# Designing a nanobody against a bacterial pleckstrin homology domain

The surface this nanobody covers combines an exposed strand, a neighboring helix and the tail of the target's chain. The target is a bacterial pleckstrin homology domain-containing protein from Ruthenibacterium lactatiformans, possibly just one domain of it. All structures and binding effects here are computed, and none has been checked by experiment.

Target sequence: MPYTEITGVEWRDVFDKGSRTWGTGTGKISSGTFTNDEFGAYRLYLHNRVRCAVVVRHGADETTVFNGETEEKTKEVYEELASRAKT

Starting nanobody: QVQLQESGGGLVMTGGSLRLSCAVSGRTSILATVAWFRQAPGKEREFVSGMNWFRGNTYSADSVKDRFTISRDKTKNTVYLQMNSLKPEDTAVYYCAASNSVSFERRYEESFYSYWGQGTQVTVSS

This is the structural model for those sequences.
């Protein structure tokens, strides 16, 4: 991710991941390609116990959604990505 | 969850200056973009100046970019608009707005901003 141009960054207090179409998951982690009503197909990496997430728009119309191990770690990355987004 | 309160408006002569303040309270840790909009009588609300809260870079409408400067004080959770060389055309209600998002394409759009103050009147007389 760090090498693509970031055009948008959004904080979500709660995120609906939808259904996995490709990839792997455990009881603790959801990862891979998912589909939901908002984005259609998108890339996901979530720690299942953390409800918040960061939505990143990048590349040519690509969406990635992720969070960290805690809300605080998720906020740290959110701030960094928001500061690096295209101006 | 986020509350915005503008202050500093008033009556000023053409050529004068004013500094508007916007106090931000509530869940301020996720704010990413702040901006000022204005609405003159009988007109639609329009973008004036905005800022990426984390990075500090700014952007302004062409009509004001040489005269108005947005800034912030992260310690006080306050956004400012310094308005210089004021003209009668700048008469409007000025609104502070904020978003928990950053977007290159949507940052000028009223709908991009989720949180709004109630506005402060600025009147520039001849």
């Amino acid at each position: 991710m760090p090498y693509t141009e970031i055009t948008g960054v959004e904080w979500r207090d709660v995120f609906d991941k939808g259904s996995r179409t490709w990839g792997t998951g455990t009881g603790k982690i959801s990862s891979g390609t998912f589909t939901n009503d908002e984005f259609g197909a998108y890339r996901l990496y979530l720690h299942n116990r953390v409800r918040c997430a960061v939505v990143v728009r990048h590349g040519a119309d690509e969406t990635t959604v992720f969070n960290g191990e805690t809300e605080e770690k998720t906020k740290e990355v959110y701030e960094e990505l928001a500061s690096r987004a295209k101006t | 969850q986020v509350q915005l309160q503008e202050s500093g408006g008033g009556l000023v002569m053409t050529g004068g200056s004013l500094r508007l303040s916007c106090a931000v309270s509530g869940r301020t840790s996720i704010l990413a973009t702040v901006a000022w909009f204005r609405q003159a009588p009988g007109k639609e609300r329009e973008f004036v100046s905005g800022m990426n809260w984390f990075r500090g870079n700014t952007y302004s409408a062409d009509s004001v970019k040489d005269r108005f400067t947005i800034s912030r004080d992260k310690t006080k959770n306050t956004v400012y608009l310094q308005m210089n060389s004021l003209k009668p055309e700048d008469t409007a209600v000025y609104y502070c707005a904020a978003s928990n998002s950053v977007s290159f394409e949507r940052r000028y759009e009223e709908s991009f901003y989720s949180y709004w103050g109630q506005g402060t009147q600025v009147t520039v007389s001849s």

Numbering runs sequentially along each chain, without an antibody scheme. Initially, the binder's CDR3 loop pairs with the target strand from Thr7 to Trp11, CDR1 sits by Trp11 and the helix, and CDR2 covers the helix's end and the tail. Each trial modifies the parent sequence, meaning the best binder so far.

## Trial 1: asparagine 52 to glycine

Q: What happens when CDR2's asparagine 52 changes to glycine?

A: Computed binding goes down sharply, and the substitution is dropped. Binder Asn52 hydrogen-bonds to the backbone of target Ala82, whereas the variant has no reliable placement. Glycine probably removes an anchor and loosens the loop.

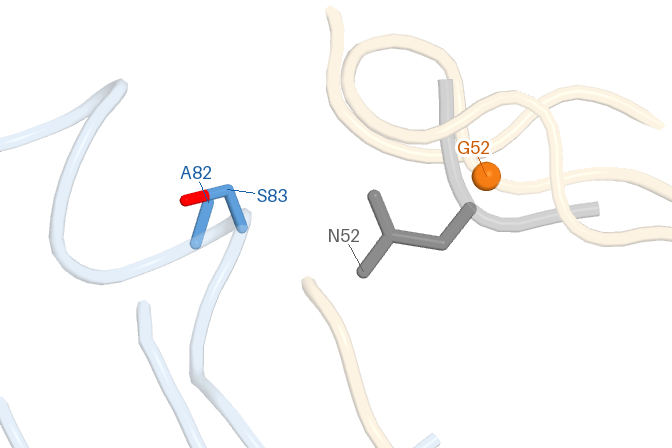
Asparagine 52 to glycine near target Ala82 and Ser83, with the old side chain gray, the new one orange and target residues blue. These views use one predicted model apiece and draw its polar contacts as dashes; the discussion ignores those that don't recur across predictions.

## Trial 2: arginine 55 to asparagine

Q: How does changing arginine 55 to asparagine, in CDR2, affect the binder?

A: Predicted affinity is higher, and this becomes the parent sequence. The arginine rests against target Ser83 and Thr87. Asparagine keeps the Ser83 contact and hydrogen-bonds to its backbone, while binder Ile30 gains packing on target Tyr78. A short amide seems well suited to the exposed backbone at a helix's end.

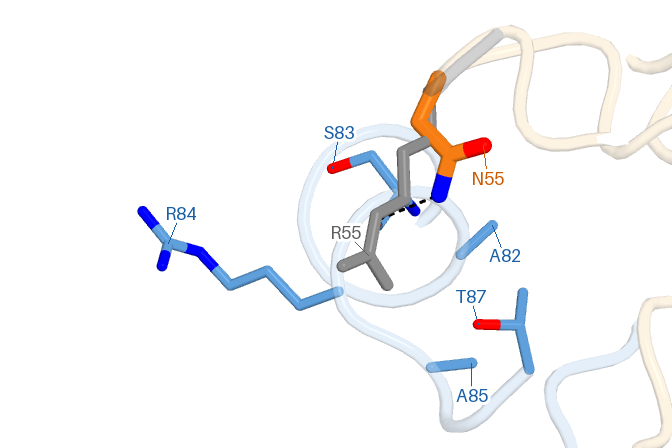
Arginine 55 to asparagine, with target Ala82, Ser83 and Thr87.

## Trial 3: isoleucine 30 to serine

Q: What follows from isoleucine 30 to serine in CDR1?

A: The variant is predicted to bind more weakly and is set aside. Isoleucine lies against target Trp11 and Tyr78, with a backbone hydrogen bond to the latter; serine only grazes Tyr78. Losing hydrophobic cover on these rings probably outweighs a hydrogen bond gained between binder Asn100 and the Trp11 backbone.

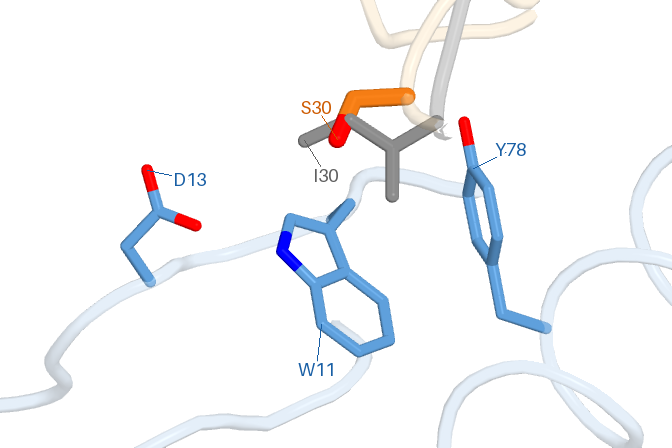
Isoleucine 30 to serine, with target Trp11, Asp13 and Tyr78.

## Trial 4: serine 29 to threonine, leucine 31 to glycine, serine 101 to isoleucine

Q: How do these substitutions in CDR1 and CDR3 fare together?

A: Predicted affinity is far lower, so none is kept. In the parent sequence, Ser29 hydrogen-bonds to target Lys75, Leu31 brushes target Tyr78, and Ser101 lies against target Glu10. The variant yields no trustworthy complex, leaving the cause unresolved.

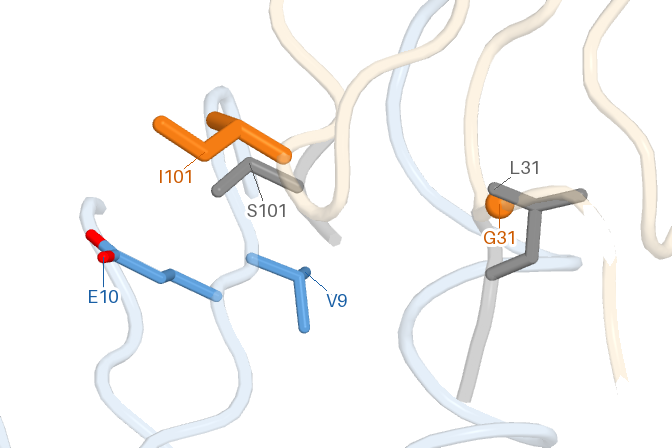
Serine 101 to isoleucine and leucine 31 to glycine, with target Val9 and Glu10.

## Trial 5: serine 103 to glutamate

Q: What does serine 103 to glutamate do in CDR3?

A: Computed binding goes down, and serine stays. It hardly reaches target Thr7 and Gly8, whereas glutamate forms a salt bridge with target Arg57. Elsewhere, binder Asn100 gains a hydrogen bond to the target's Trp11 backbone, but binder Ile30 loses its packing on target Tyr78. An exposed charge pair may repay little of the cost of displacing water.

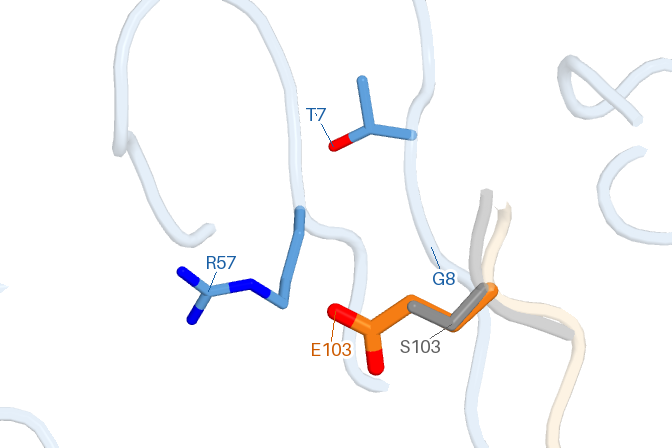
Serine 103 to glutamate, with target Thr7, Gly8 and Arg57.

## Trial 6: serine 29 to aspartate, serine 101 to alanine, phenylalanine 104 to tyrosine

Q: What is the combined effect of these CDR1 and CDR3 substitutions?

A: The variant is predicted to bind more tightly, and all three enter the parent sequence. Binder Asp29 replaces a hydrogen bond to target Lys75 with a salt bridge and packing. Ala101 still meets target Glu10, and Tyr104 preserves both the backbone pairing with target Thr7 and the packing on Lys86 and Thr87. The charge pair is a plausible contributor, though it is not tested alone.

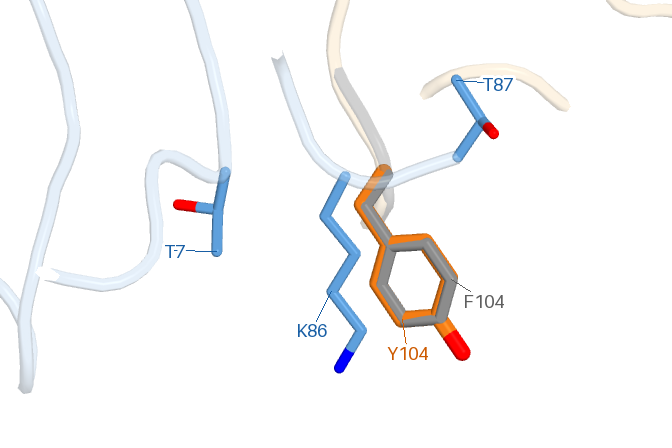
Phenylalanine 104 to tyrosine, with target Thr7, Lys86 and Thr87.

## Trial 7: isoleucine 30 to glycine, valine 102 to phenylalanine, tyrosine 104 to tryptophan

Q: What comes of removing a side chain in CDR1 and enlarging two in CDR3?

A: Computed binding goes down steeply, and the set is discarded. The binder's Ile30 had covered target Trp11, Lys75 and Tyr78, while Val102 and Tyr104 paired with the target strand, with Val102 fitting against Val9 and Ala82. No dependable pose remains. Lost packing or crowding could each be responsible.

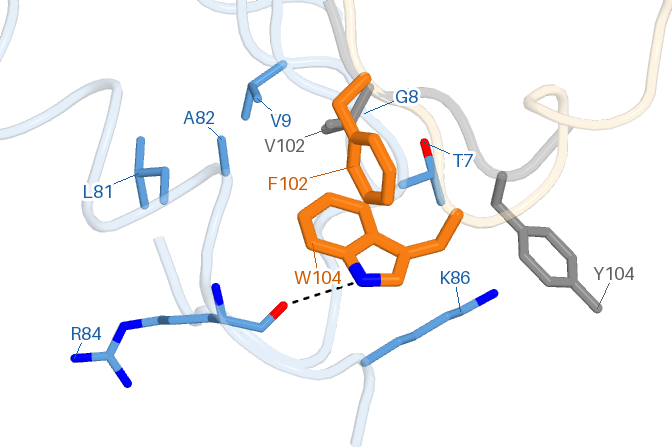
Tyrosine 104 to tryptophan and valine 102 to phenylalanine, with target Thr7, Val9, Ala82 and Lys86.

## Trial 8: arginine 27 to alanine, alanine 32 to valine, phenylalanine 54 to leucine

Q: How does the binder respond to these aliphatic replacements in CDR1 and CDR2?

A: Predicted affinity is lower, so the parent sequence stands. Binder position 27 gives up salt bridges to target Asp13 and Glu71. Leu54 retains phenylalanine's contacts with target Glu79, Ala82 and Ser83 but misses Tyr78, and binder Ile30 loses packing too. Val32 now packs against target Tyr78 and Ala82, yet the gains apparently fall short of the losses.

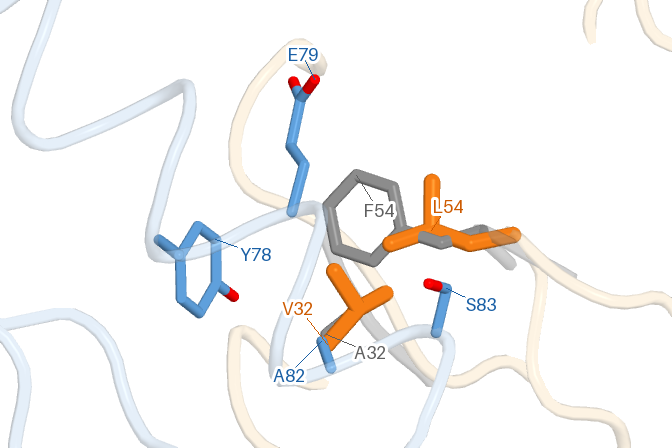
Phenylalanine 54 to leucine and alanine 32 to valine, with target Tyr78, Glu79, Ala82 and Ser83.

## Trial 9: glutamate 109 to serine

Q: What does glutamate 109 to serine change in CDR3?

A: Computed binding is essentially unchanged, and glutamate stays. Neither side chain makes lasting contact with the target, which probably explains the indifference.

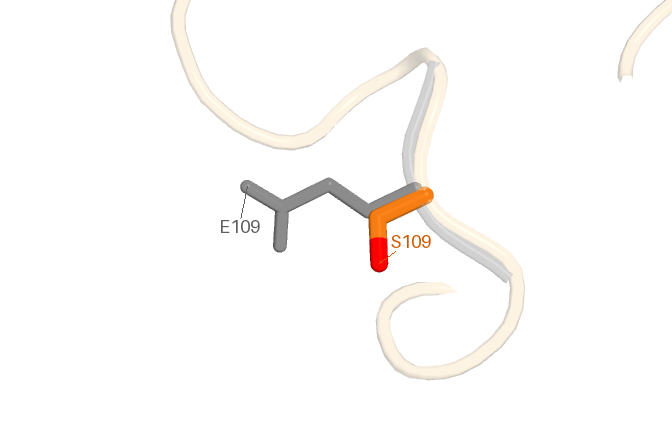
Glutamate 109 to serine, with no target residue close enough to draw.

## Trial 10: arginine 27 to threonine, leucine 31 to serine, asparagine 55 to leucine

Q: Where do these CDR1 and CDR2 substitutions lead?

A: The variant is predicted to bind much more weakly and is not retained. Its placement is uncertain. Threonine cannot reproduce binder Arg27's salt bridges to target Asp13 and Glu71, and leucine lacks the amide that Asn55 offers target Ser83. Leu31, though only skimming target Tyr78, might support its own loop. These effects cannot be separated.

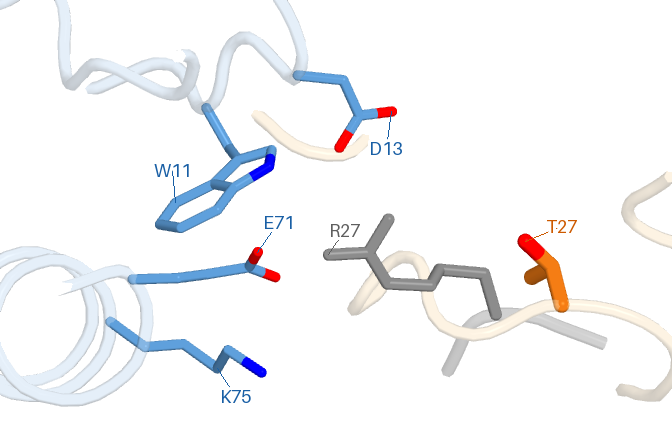
Arginine 27 to threonine, laid onto the parent sequence's pose, with target Trp11, Asp13, Glu71 and Lys75.

## Trial 11: leucine 31 to methionine

Q: What results from leucine 31 to methionine in CDR1?

A: Predicted affinity is about the same, and leucine is retained. Its faint contact with target Tyr78 disappears with methionine. Binder Arg27 also loses its bridge to target Glu71, and Ile30 its packing on target Lys75 and Tyr78. The contacts do not explain why this costs so little.

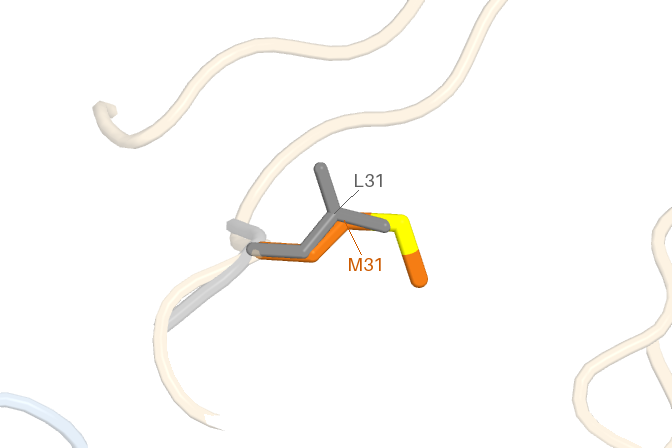
Leucine 31 to methionine, with no target residue near enough to show.

## Trial 12: serine 99 to threonine, serine 103 to glutamate, phenylalanine 112 to leucine

Q: How do these CDR3 substitutions work in combination?

A: Computed binding goes up, making this the parent sequence. Binder positions 99 and 112 have no stable target contact before or after. Glu103 again bridges to target Arg57, despite lying near the like-charged Glu10. Binder Val102 trades packing on target Val9 for Ala85, and Asn52 gains contact with target Thr87 as binder Arg107 loses it.

Glutamate alone lowered predicted affinity in an earlier background, so the bridge cannot simply take the credit. The accompanying substitutions may reshape the loop.

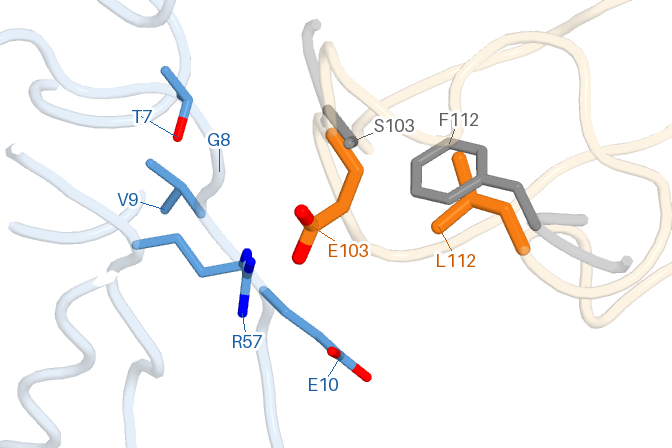
Serine 103 to glutamate and phenylalanine 112 to leucine, with target Val9, Glu10 and Arg57.

## Trial 13: isoleucine 30 to leucine

Q: What is the effect of isoleucine 30 to leucine in CDR1?

A: Predicted affinity holds roughly steady, and isoleucine stays. Leucine preserves the packing on target Trp11, Lys75 and Tyr78 and the backbone bond to Tyr78, although binder Asp29 stops packing on Lys75. Given serine's result, hydrophobic bulk seems to matter more than branching.

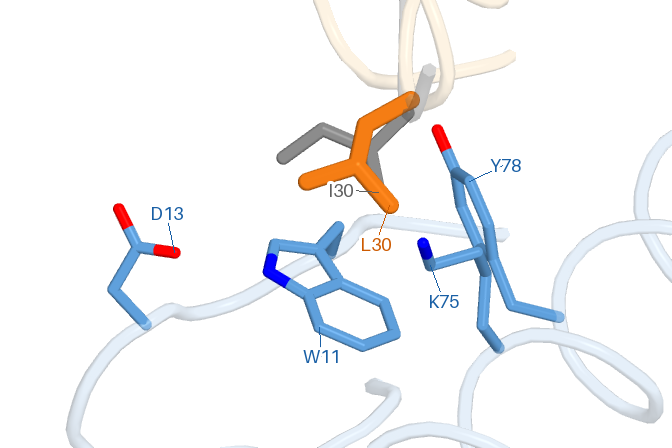
Isoleucine 30 to leucine, with target Trp11, Lys75 and Tyr78.

## Trial 14: asparagine 100 to glycine

Q: What happens with asparagine 100 to glycine in CDR3?

A: Computed binding goes down greatly, so asparagine remains. Glycine keeps the backbone hydrogen bonds to target Trp11 and Tyr78, but binder Ile30 loses packing on target Lys75 and Tyr78, and Asn52 on target Thr87. Such losses hardly explain so large a fall; added flexibility may make the bound loop shape costlier to hold.

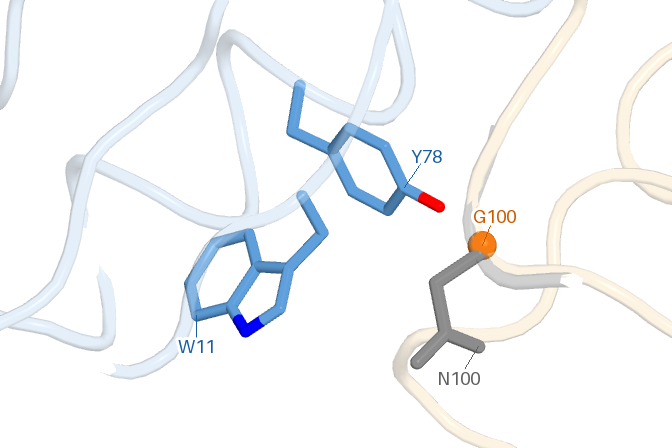
Asparagine 100 to glycine, with target Trp11 and Tyr78.

## Trial 15: isoleucine 30 to serine, asparagine 55 to methionine, asparagine 100 to lysine

Q: How does a substitution in each binding loop play out?

A: Predicted affinity is much lower, and none carries forward. No convincing complex emerges. The binder loses Ile30's hydrophobic cover and Asn55's amide for target Ser83, while position 100 brings a long, charged side chain near target Trp11 and Tyr78. Serine 30 was already unfavorable alone, but each substitution's share is unknown.

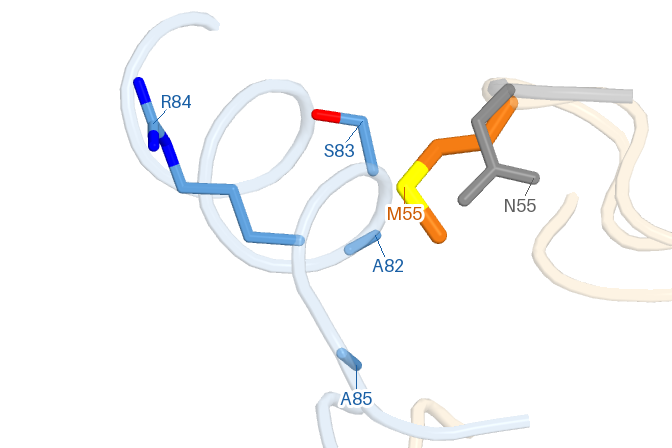
Asparagine 55 to methionine, laid onto the parent sequence's pose, with target Ala82, Ser83, Arg84 and Ala85.

## Trial 16: arginine 27 to lysine, alanine 32 to lysine, tyrosine 104 to valine

Q: What follows from these changes in CDR1 and CDR3?

A: The variant is predicted to bind far more weakly and is set aside, with no credible pose. Lysine 27 keeps the charge that pairs with target Asp13 and Glu71 but changes its geometry. Lysine 32 may crowd target Tyr78, which alanine scarcely meets, and valine 104 removes the ring lying against target Thr7, Lys86 and Thr87. Any could contribute.

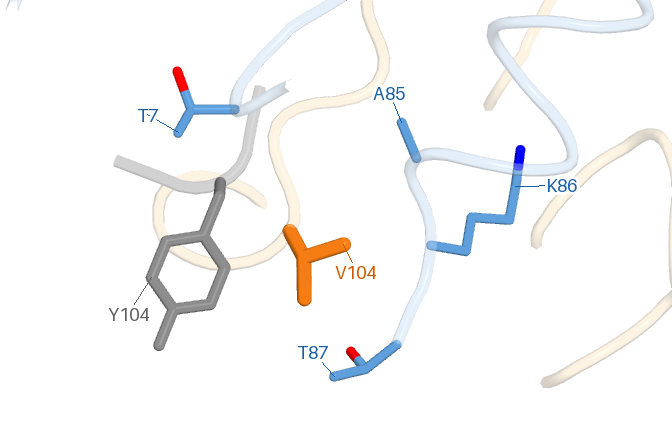
Tyrosine 104 to valine, with target Thr7, Lys86 and Thr87.

## The resulting design

The best design comes from trial 12 and is predicted to bind far more tightly than the start, with a confidently modeled interface. It carries Asp29, Asn55, Thr99, Ala101, Glu103, Tyr104 and Leu112.

Final nanobody: QVQLQESGGGLVMTGGSLRLSCAVSGRTDILATVAWFRQAPGKEREFVSGMNWFNGNTYSADSVKDRFTISRDKTKNTVYLQMNSLKPEDTAVYYCAATNAVEYERRYEESLYSYWGQGTQVTVSS

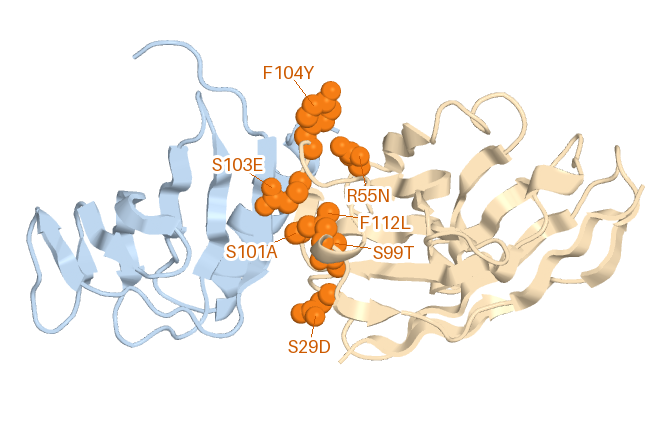
The final complex, with the target pale blue, the binder pale orange and side chains that differ from the start as orange spheres.

## What this target wants

The predictions favor backbone pairing of binder positions 100, 102 and 104 with target Trp11, Val9 and Thr7. Single substitutions support isoleucine or leucine at 30 against the target's aromatic rings, asparagines at 52 and 55 for the backbone of target Ala82 and Ser83, and asparagine over glycine at 100.

Combined substitutions suggest, less firmly, small side chains at binder positions 101 and 102, phenylalanine at 54 on the helix, and phenylalanine or tyrosine at 104 against the tail. They also favor Arg27 facing target Asp13 and Glu71, and Asp29 facing target Lys75. Binder Glu103 reaches target Arg57, but its value appears to depend on context.

The modeled results argue against glycine at binder positions 52 and 100, a small polar residue at 30, and assuming that a new salt bridge is enough to improve a design.